Side-chain requirements for a nanobody against a YCII-related protein

A largely helical protein surface that mixes nonpolar side chains with charged groups and exposed backbone poses a problem of balance: a binder gains by shielding carbon from water, but must compensate for each polar group it buries. The site considered here belongs to a YCII-related domain-containing protein from Actinomycetes, and the binder is a nanobody of 124 residues.

The target sequence is: MRYCLLMHYQEGTEVGLTEEDMAPAMAAFQQYADDLSAAGVLIDTEVLESVVATTTVTAHSGTPEIQDGPFADTKEKLGGIFVIEVDNLDEALKWAQRNPANGWGWIEIRPVARTYAADRGWYNP

The starting nanobody is: ELQLVESGGGLVQAGGSLTVSCAASGRSLSIYSMGWSRQAPGKERELVAGIFGNGGTYYADSVKGRFTISRDNAKNTLYLQMNSLKPEDTAMYYCAAAYIYNLDIDELESYEYWGQGTQVTVSG

Here is the predicted structure of the unmutated complex.
């Protein structure tokens, strides 16, 4: 079964932290990713740029619009994802509990309903 | 380098209240989980409270419901509010910091930075 682990946290740059202040967290994420890969469960991972780099597209107003910034103004921002393939939610929980972002953020576990491959189209993973 | 300095200790009557503080310098507290430990004369140091960067807290059973840990990252300061104090709470109280990615904030070994302590004495 495939799960997205969604990391939500306050951004370090918004609270005035430097790269030096944040570097220990990046080393912990390197080890976490290496552990997932060694266990054969890592599908993909991305750490996102700051929300200030976000562009939002919508037609909610009745016409197409492009807006600077995120669609929702929240204290904790989506900062990255891990996509993992494990047997069940209990296994996904074990990995989510080891995620370093638990120390300053929240890990949302969302089952993947459908995934796309160019040679298959959309399918249930 | 992160430096931690405790203050606010003193003499208080049993049943009373006291707040101790920990001022941090050299680095922002935002990258640390924080804790309070204590050591009574002739006893081993014990962890009494911890707080994650996201605000999640840990309390030892001996202080649960009486002590409150809190942090103010804008002031770079950690607090311990102690209510319903007992003579058994008499100890040197130490502020401690662990890197925020270390999730074992309920273990003394997780804390890498320590203050010099502030004495709390509960009489009666």
């Amino acid at each position: 079964m495939r799960y997205c682990l969604l990391m939500h946290y306050q951004e370090g740059t918004e609270v005035g932290l430097t790269e030096e202040d944040m570097a220990p967290a990046m080393a912990a994420f390197q080890q976490y990713a290496d552990d997932l890969s060694a266990a054969g469960v890592l599908i993909d991972t991305e750490v996102l740029e700051s929300v200030v780099a976000t562009t939002t597209v919508t037609a909610h107003s009745g016409t197409p619009e492009i807006q600077d910034g995120p669609f929702a103004d929240t204290k904790e921002k989506l900062g990255g994802i891990f996509v993992i393939e494990v047997d069940n939610l209990d296994e996904a929980l074990k990995w989510a509990q080891r995620n370093p972002a638990n120390g300053w953020g929240w890990i949302e576990i969302r089952p993947v309903a459908r995934t796309y491959a160019a040679d298959r189209g959309w399918y249930n993973p | 380098e992160l430096q931690l300095v405790e203050s606010g200790g003193g003499l208080v009557q049993a049943g009373g209240s006291l707040t101790v503080s920990c001022a941090a310098s050299g680095r922002s507290l935002s990258i640390y989980s924080m804790g309070w430990s204590r050591q009574a004369p002739g006893k081993e140091r014990e962890l009494v409270a911890g707080i994650f960067g996201n605000g999640g807290t840990y309390y030892a059973d001996s202080v649960k419901g009486r002590f409150t840990i809190s942090r103010d990252n804008a002031k770079n300061t950690l607090y311990l509010q102690m209510n319903s104090l007992k003579p058994e709470d008499t100890a040197m109280y130490y502020c401690a910091a662990a890197y925020i990615y270390n999730l074992d904030i309920d273990e003394l070994e997780s804390y890498e930075y320590w203050g010099q302590g502030t004495q709390v004495t509960v009489s009666g």

All structures and changes in binding are computed, not measured in the laboratory. Numbering is sequential along each chain and follows no antibody scheme. Each variant carries script-chosen swaps in the best binder so far, called the parent, which is replaced only when a variant improves on it.

Initially, the nanobody's first binding loop, CDR1, lies against target Leu17 and Asp21. CDR2 meets the target from Asn102 to Trp106, and CDR3 reaches from target Pro24 and Ala28 across to Arg98 and Trp104.

The first variant changes isoleucine 31 to methionine, tyrosine 99 to aspartate and leucine 103 to glutamine. The isoleucine touches target Leu17 and Asp21, the tyrosine Pro24, and the leucine Arg98 and Asn102. Should these swaps be adopted, the target is predicted to be held far more weakly. No reliable binding geometry emerges; lost nonpolar packing is a plausible cause, but no single swap can be blamed.

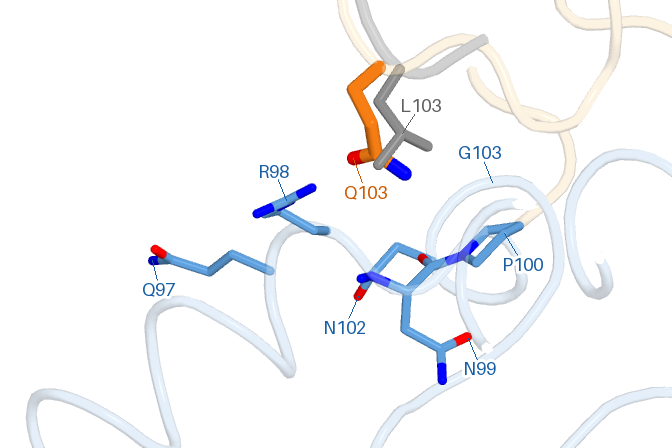
Leucine 103 to glutamine is overlaid on the parent's pose near target Arg98 and Asn102, with the old side chain gray, the new one orange and target residues blue. Only one of the repeated predictions is pictured each time, with dashes for its possible hydrogen bonds; the text goes by what most predictions agree on, which may be fewer bonds.

The binder next has isoleucine 31 changed to arginine and tyrosine 101 to phenylalanine. The former lies against target Leu17 and Asp21, the latter against Pro24 and Ala28. The computed outcome is a steep decline in binding. The complex cannot be modelled with confidence, though a charge beside target Leu17 may be costly even with Asp21 nearby.

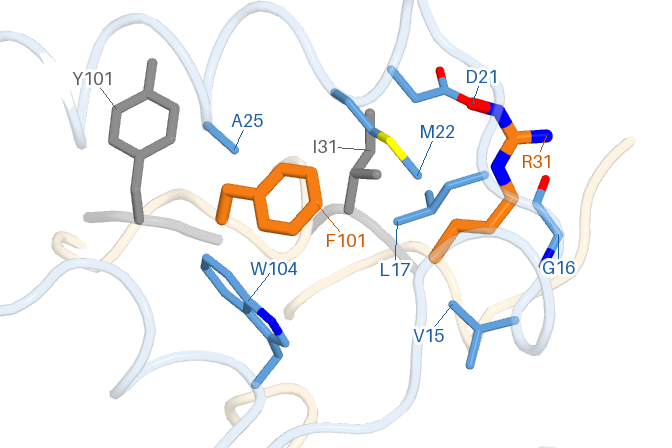
Tyrosine 101 to phenylalanine and isoleucine 31 to arginine appear with target Leu17, Asp21 and Ala25.

In CDR1, serine 28 to asparagine is paired with serine 30 to alanine. The first serine only grazes target Leu17, while the second rests on it. This variant is predicted to enhance affinity and becomes the parent. Binder Asn28 hydrogen-bonds to the backbone of target Val15 and Gly16 and contacts Leu17, while binder Ala30 meets Val15 and Leu17. The longer amide probably reaches backbone that serine cannot, and a methyl group suits nonpolar neighbors, although the contributions are not separated.

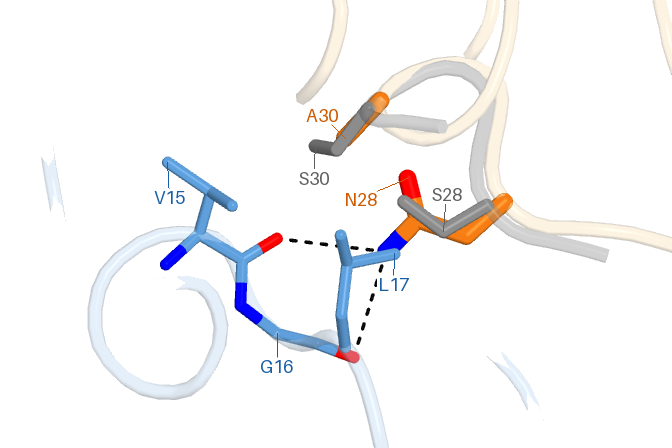
Serine 28 to asparagine and serine 30 to alanine appear beside target Val15, Gly16 and Leu17.

In CDR3, tyrosine 101 to tryptophan accompanies asparagine 102 to aspartate. The tyrosine now covers target Pro24, Ala25 and Ala28, whereas the asparagine has no stable partner. When these swaps enter the parent, modelled binding improves, and both are carried forward. Binder Trp101 retains the tyrosine's contacts and adds target Met22, suggesting that the broader ring covers this nonpolar helical surface better. The aspartate makes no lasting contact, though it could act indirectly.

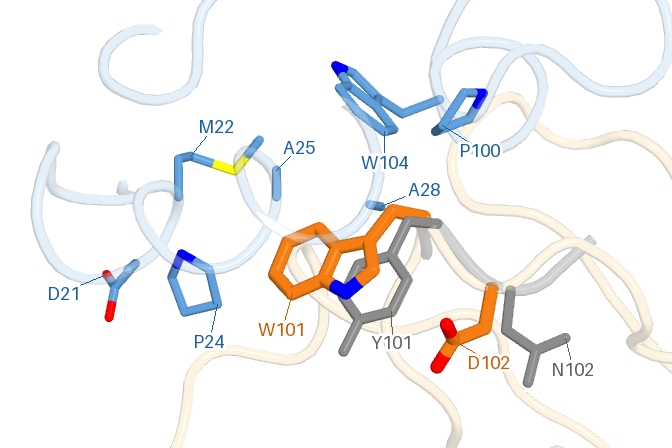
Tyrosine 101 to tryptophan and asparagine 102 to aspartate appear with target Met22, Pro24, Ala25 and Ala28.

Alanine 30 to lysine and glycine 53 to methionine replace, respectively, a residue touching target Val15 and Leu17 and one bonded backbone to backbone with target Gly103. Should both be adopted, the target is expected to be held more weakly. The old contacts persist, the lysine adds a hydrogen bond to the target's Val15 backbone, and the methionine reaches Val15 and Trp104. These gains do not explain the decline, which may reflect crowding or the cost of partly burying a charge.

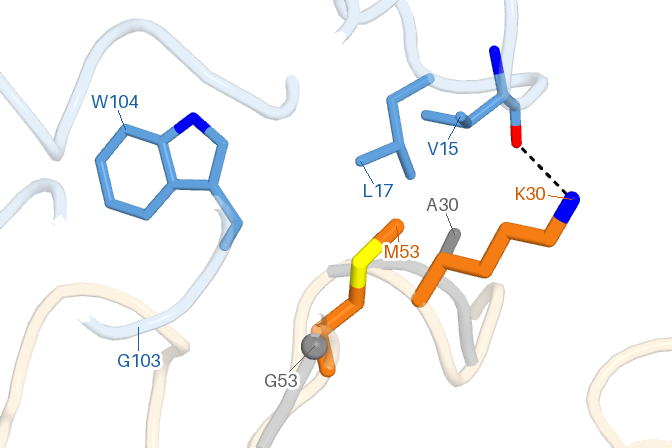
Glycine 53 to methionine and alanine 30 to lysine appear with target Val15, Leu17, Gly103 and Trp104.

Another variant changes asparagine 54 to serine and leucine 103 to histidine. The asparagine bonds to the backbone of target Asn102 and Gly105 and leans on Trp104 and Trp106; the leucine touches target Arg98, Pro100 and Asn102. The predicted outcome is a large loss of binding. No dependable pose results, perhaps because serine is too short for those bonds or histidine too polar to replace leucine.

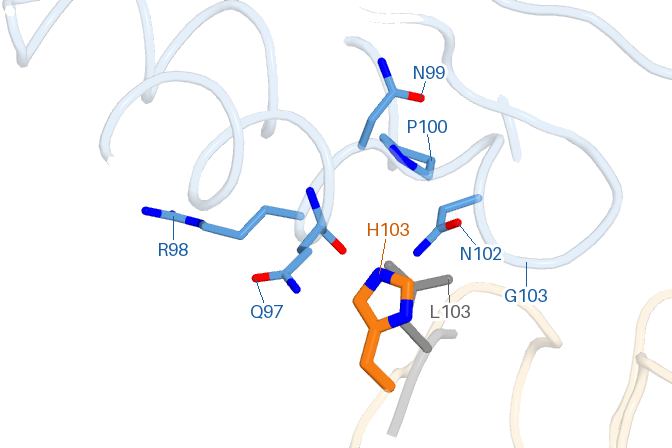
Leucine 103 to histidine is shown near target Arg98, Pro100 and Asn102.

Alanine 30 to isoleucine, beside target Val15 and Leu17, is combined with alanine 98 to lysine, at a position without persistent contact. In the modelled complex, this variant strongly reduces affinity. The isoleucine keeps the same neighbors and the lysine finds none, but binder Asn28 loses its bond to target Gly16. The branched side chain may displace CDR1.

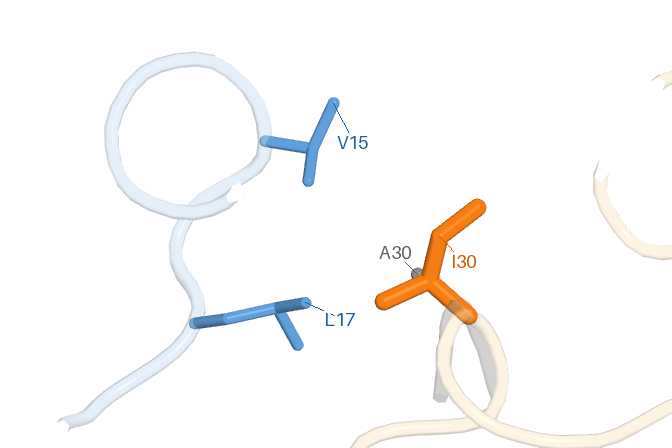
Alanine 30 to isoleucine is shown beside target Val15 and Leu17.

Alanine 30 to isoleucine recurs at the same target patch, now with tryptophan 101 to phenylalanine, which replaces the ring covering target Met22, Pro24, Ala25 and Ala28. When both are introduced, predicted binding is greatly weakened. The smaller ring trades target Met22 for Pro100, and binder Asn28 again loses target Gly16. That repeated loss points to the shared isoleucine as its cause.

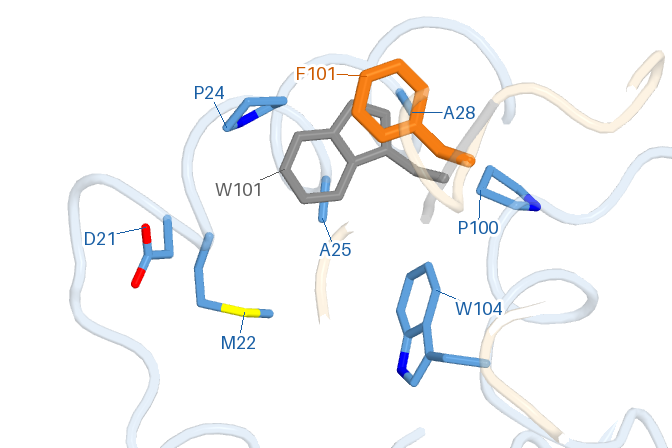
Tryptophan 101 to phenylalanine is shown among target Met22, Pro24, Ala28 and Pro100.

The next swaps are asparagine 28 to serine, tryptophan 101 to phenylalanine and aspartate 102 to asparagine. The old residues respectively bond to target Val15 and Gly16, cover the patch around Pro24, and lack a steady partner. Should these be adopted, the computed hold on the target becomes much weaker. The serine merely brushes target Leu17, and the phenylalanine again exchanges Met22 for Pro100. Binder Tyr99 gains contact with target Pro24, apparently too little to offset the lost bonds and smaller ring.

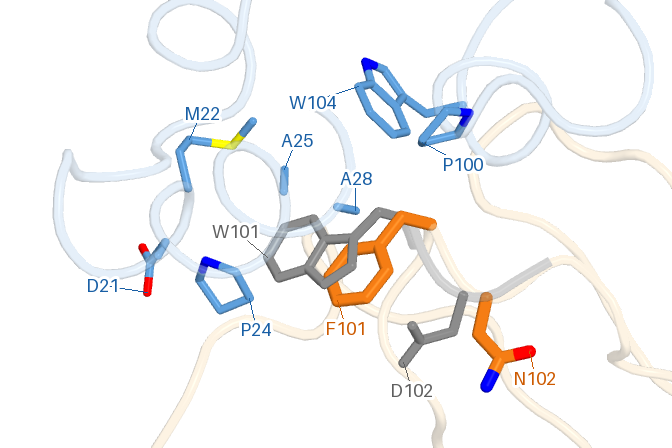
Tryptophan 101 to phenylalanine and aspartate 102 to asparagine appear with target Met22, Pro24 and Pro100.

Tryptophan 101 to arginine and leucine 103 to lysine alter the residues covering the target's Pro24 and Arg98 patches, respectively. The expected outcome is a sharp fall in binding. The binder's placement becomes uncertain. Both swaps put charge where nonpolar surface had been, and the lysine might also be repelled by target Arg98.

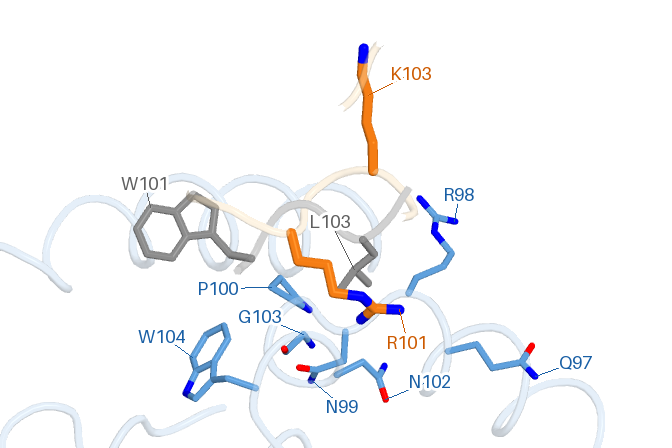
Tryptophan 101 to arginine and leucine 103 to lysine are overlaid on the parent's pose near target Arg98, Pro100 and Trp104.

Isoleucine 100 to leucine is paired with tryptophan 101 to leucine. The isoleucine touches target Met22 and Trp104, next to the tryptophan's helical patch. This variant is predicted to reduce affinity severely, and its contacts cannot be assigned. Since both replacements are hydrophobic, shape and area probably matter as well as nonpolar character.

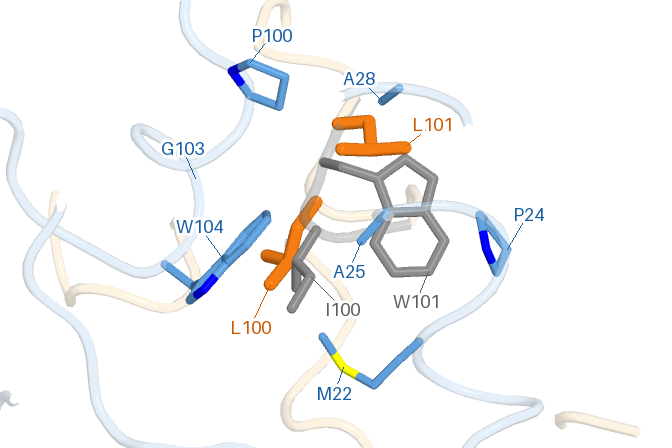
Tryptophan 101 to leucine and isoleucine 100 to leucine appear with target Met22, Pro24 and Trp104.

Glycine 53 to aspartate and leucine 103 to tyrosine affect the backbone partner of target Gly103 and the side chain against target Arg98, Pro100 and Asn102. When they enter the parent, modelled binding is much weakened. No trustworthy complex results; a carboxylate may sit poorly near backbone carbonyls, or the tyrosine may be too bulky.

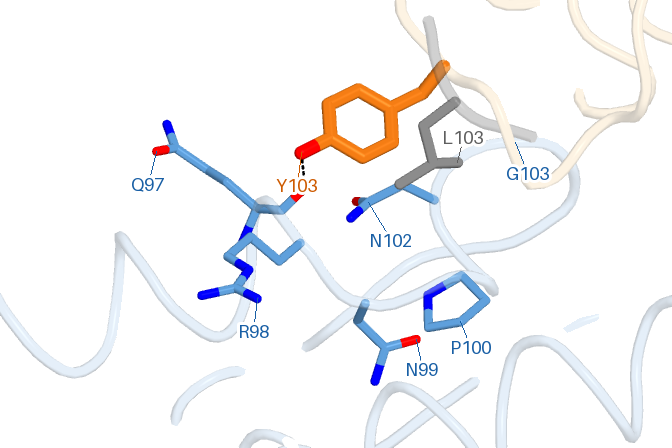
Leucine 103 to tyrosine is shown near target Arg98, Pro100 and Asn102.

A further variant combines glycine 53 to leucine, tryptophan 101 to leucine and leucine 103 to serine, at the contacts with target Gly103, the Pro24 patch and the Arg98 patch. Should it be adopted, the target is predicted to be held far more loosely. The pose is unresolved, but added bulk in CDR2 and reduced coverage by CDR3 could both contribute.

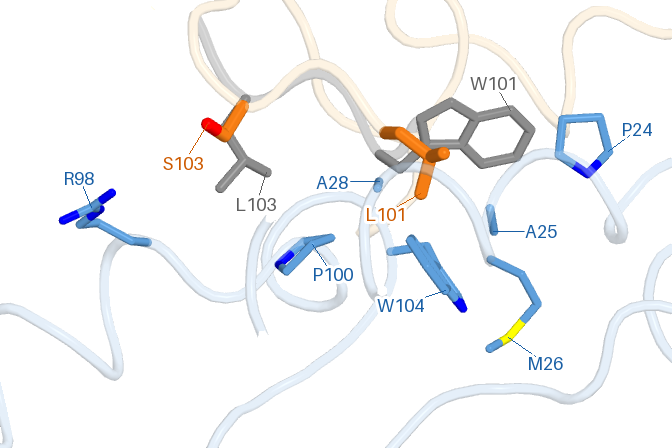
Tryptophan 101 to leucine and leucine 103 to serine are overlaid on the parent's pose near target Pro24, Ala28 and Arg98.

Asparagine 54 to valine, isoleucine 100 to leucine and leucine 103 to tyrosine follow. The asparagine bonds to target Asn102 and Gly105, the isoleucine meets Met22 and Trp104, and the leucine covers the Arg98 patch. The computed outcome is a major decline in binding, with no credible arrangement of the two proteins. Valine cannot form side-chain hydrogen bonds, which may be part of the cause.

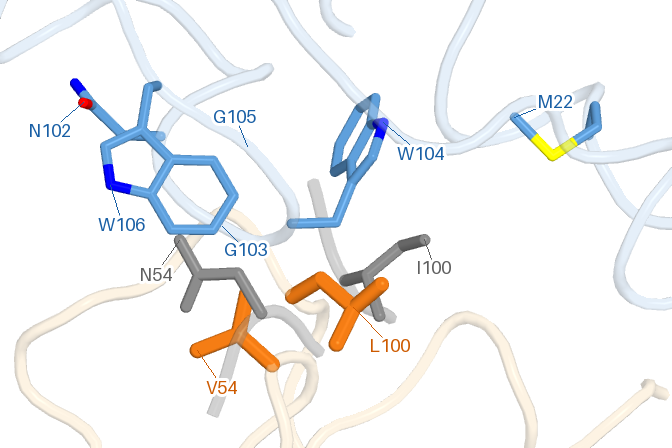
Asparagine 54 to valine and isoleucine 100 to leucine appear with target Met22, Asn102, Trp104 and Gly105.

Serine 33 to alanine, phenylalanine 52 to arginine and alanine 98 to leucine come together. The phenylalanine skims target Gly103, and the other two have no sustained contact. The variant is predicted to enhance affinity, and all three swaps pass into the parent. Binder Arg52 settles against target Gly103, while binder Ala33 and Leu98 still lack target partners. The contacts explain little, and better internal support of the loops is also possible.

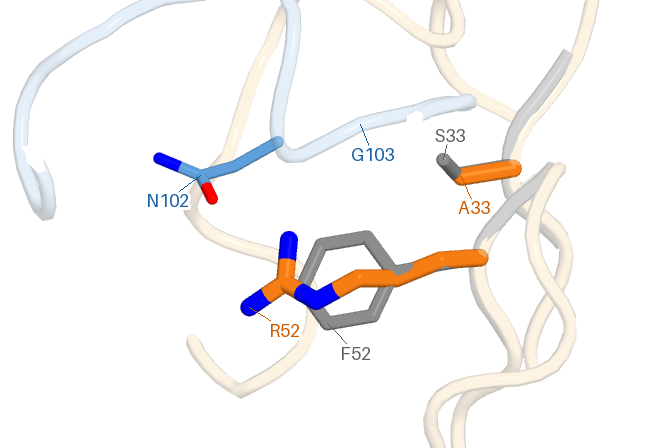
Phenylalanine 52 to arginine and serine 33 to alanine appear with target Asn102 and Gly103.

Alanine 30 to leucine and leucine 103 to isoleucine revisit the contacts with target Val15 and Leu17 and with the Arg98 patch. When these are introduced, predicted binding is greatly weakened. Binder Leu30 keeps the alanine's neighbors, but binder Asn28 loses its bonds to target Val15 and Gly16, and the isoleucine misses target Pro100. Bulk at position 30 again seems to disturb CDR1, while altered branching may spoil the fit at 103.

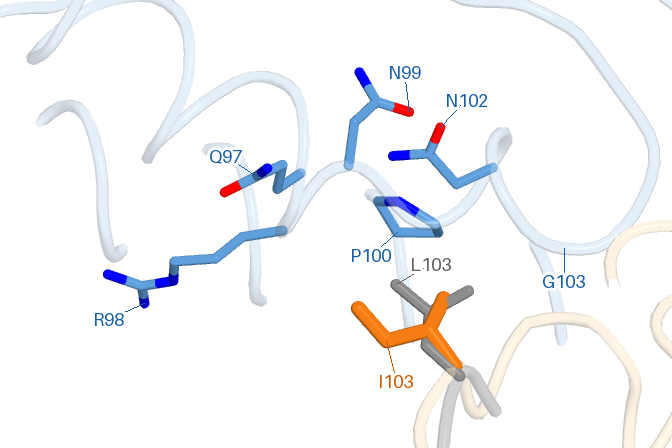
Leucine 103 to isoleucine is shown near target Arg98, Pro100 and Asn102.

Arginine 52 to glycine and leucine 103 to phenylalanine replace the side chains on target Gly103 and the Arg98 patch. Should they be adopted, the target is expected to be held much less tightly. The glycine loses steady contact, and the phenylalanine touches target Asn102 and Gly103, leaving Arg98 and Pro100. Binder Ile31 and Tyr99 gain target Pro24, and binder Trp101 gains Pro100. However, binder Arg27 loses its salt bridge to target Asp21 and binder Asn28 its bonds to the target backbone, suggesting that the whole nanobody shifts.

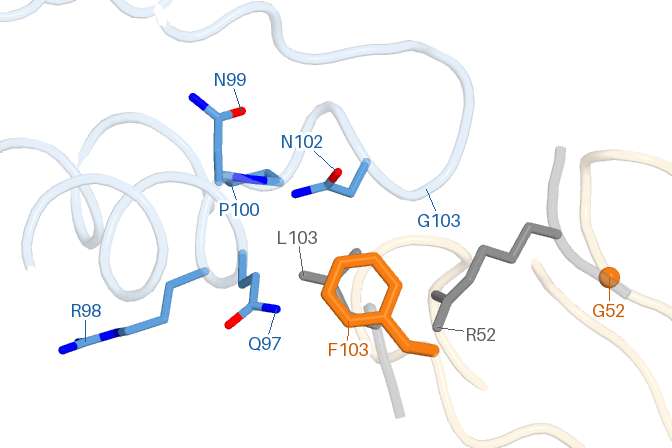
Leucine 103 to phenylalanine and arginine 52 to glycine appear with target Arg98, Asn102 and Gly103.

Isoleucine 31 to arginine, asparagine 54 to methionine and isoleucine 100 to leucine change the respective partners of target Leu17 and Asp21, the Asn102 and Gly105 backbone, and Met22 and Trp104. The modelled outcome is a steep decline in binding. The new contacts are uncertain, but losing the amide and placing charge beside target Leu17 are both plausible costs.

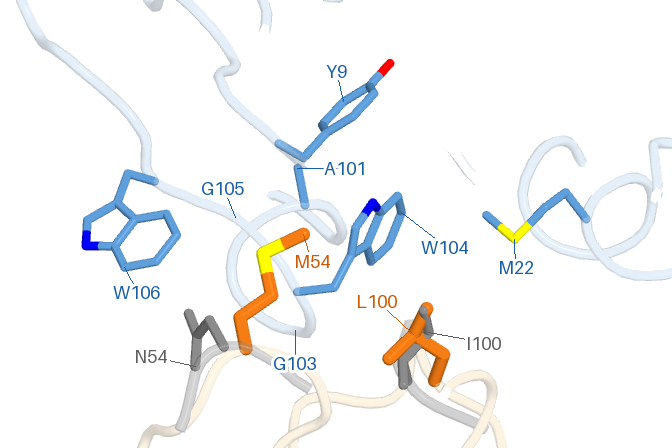
Asparagine 54 to methionine and isoleucine 100 to leucine are overlaid on the parent's pose near target Met22, Trp104 and Trp106.

The best design overall thus carries Asn28, Ala30, Ala33, Arg52, Leu98, Trp101 and Asp102. It is predicted to bind far better than the starting nanobody, through a confidently modelled interface.

Its sequence is: ELQLVESGGGLVQAGGSLTVSCAASGRNLAIYAMGWSRQAPGKERELVAGIRGNGGTYYADSVKGRFTISRDNAKNTLYLQMNSLKPEDTAMYYCAALYIWDLDIDELESYEYWGQGTQVTVSG

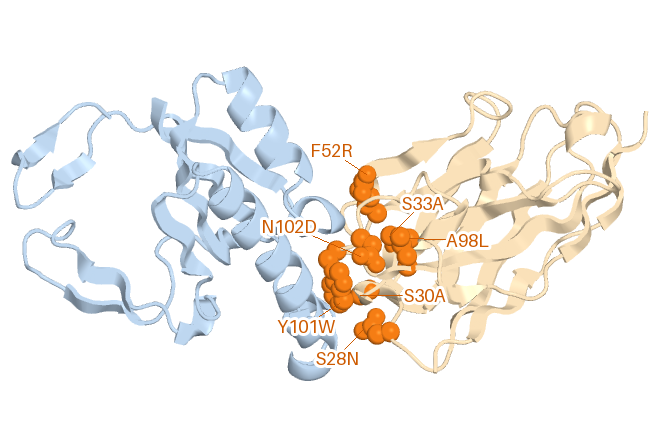
The final complex shows the target in pale blue and the binder in pale orange, with side chains that differ from the start as orange spheres.

The predictions favor a binder that pairs hydrogen bonds to the target's backbone with closely fitted nonpolar packing. In CDR1, this means an amide at 28 for target Val15 and Gly16, a small residue at 30, isoleucine at 31 against Leu17, and arginine at 27 opposite Asp21. In CDR2, arginine 52 and glycine 53 meet target Gly103, while asparagine 54 bonds to target Asn102 and Gly105. In CDR3, the preferred residues are isoleucine at 100 against target Met22 and Trp104, a broad tryptophan ring at 101 over the Pro24 patch, and leucine at 103 against Arg98, Pro100 and Asn102. The predictions argue against bulk at binder positions 30 and 53, loss of either amide, a smaller residue at 101, and the tested replacements at 31, 100 and 103, even conservative ones. Because every variant combines swaps, each of these preferences remains an inference.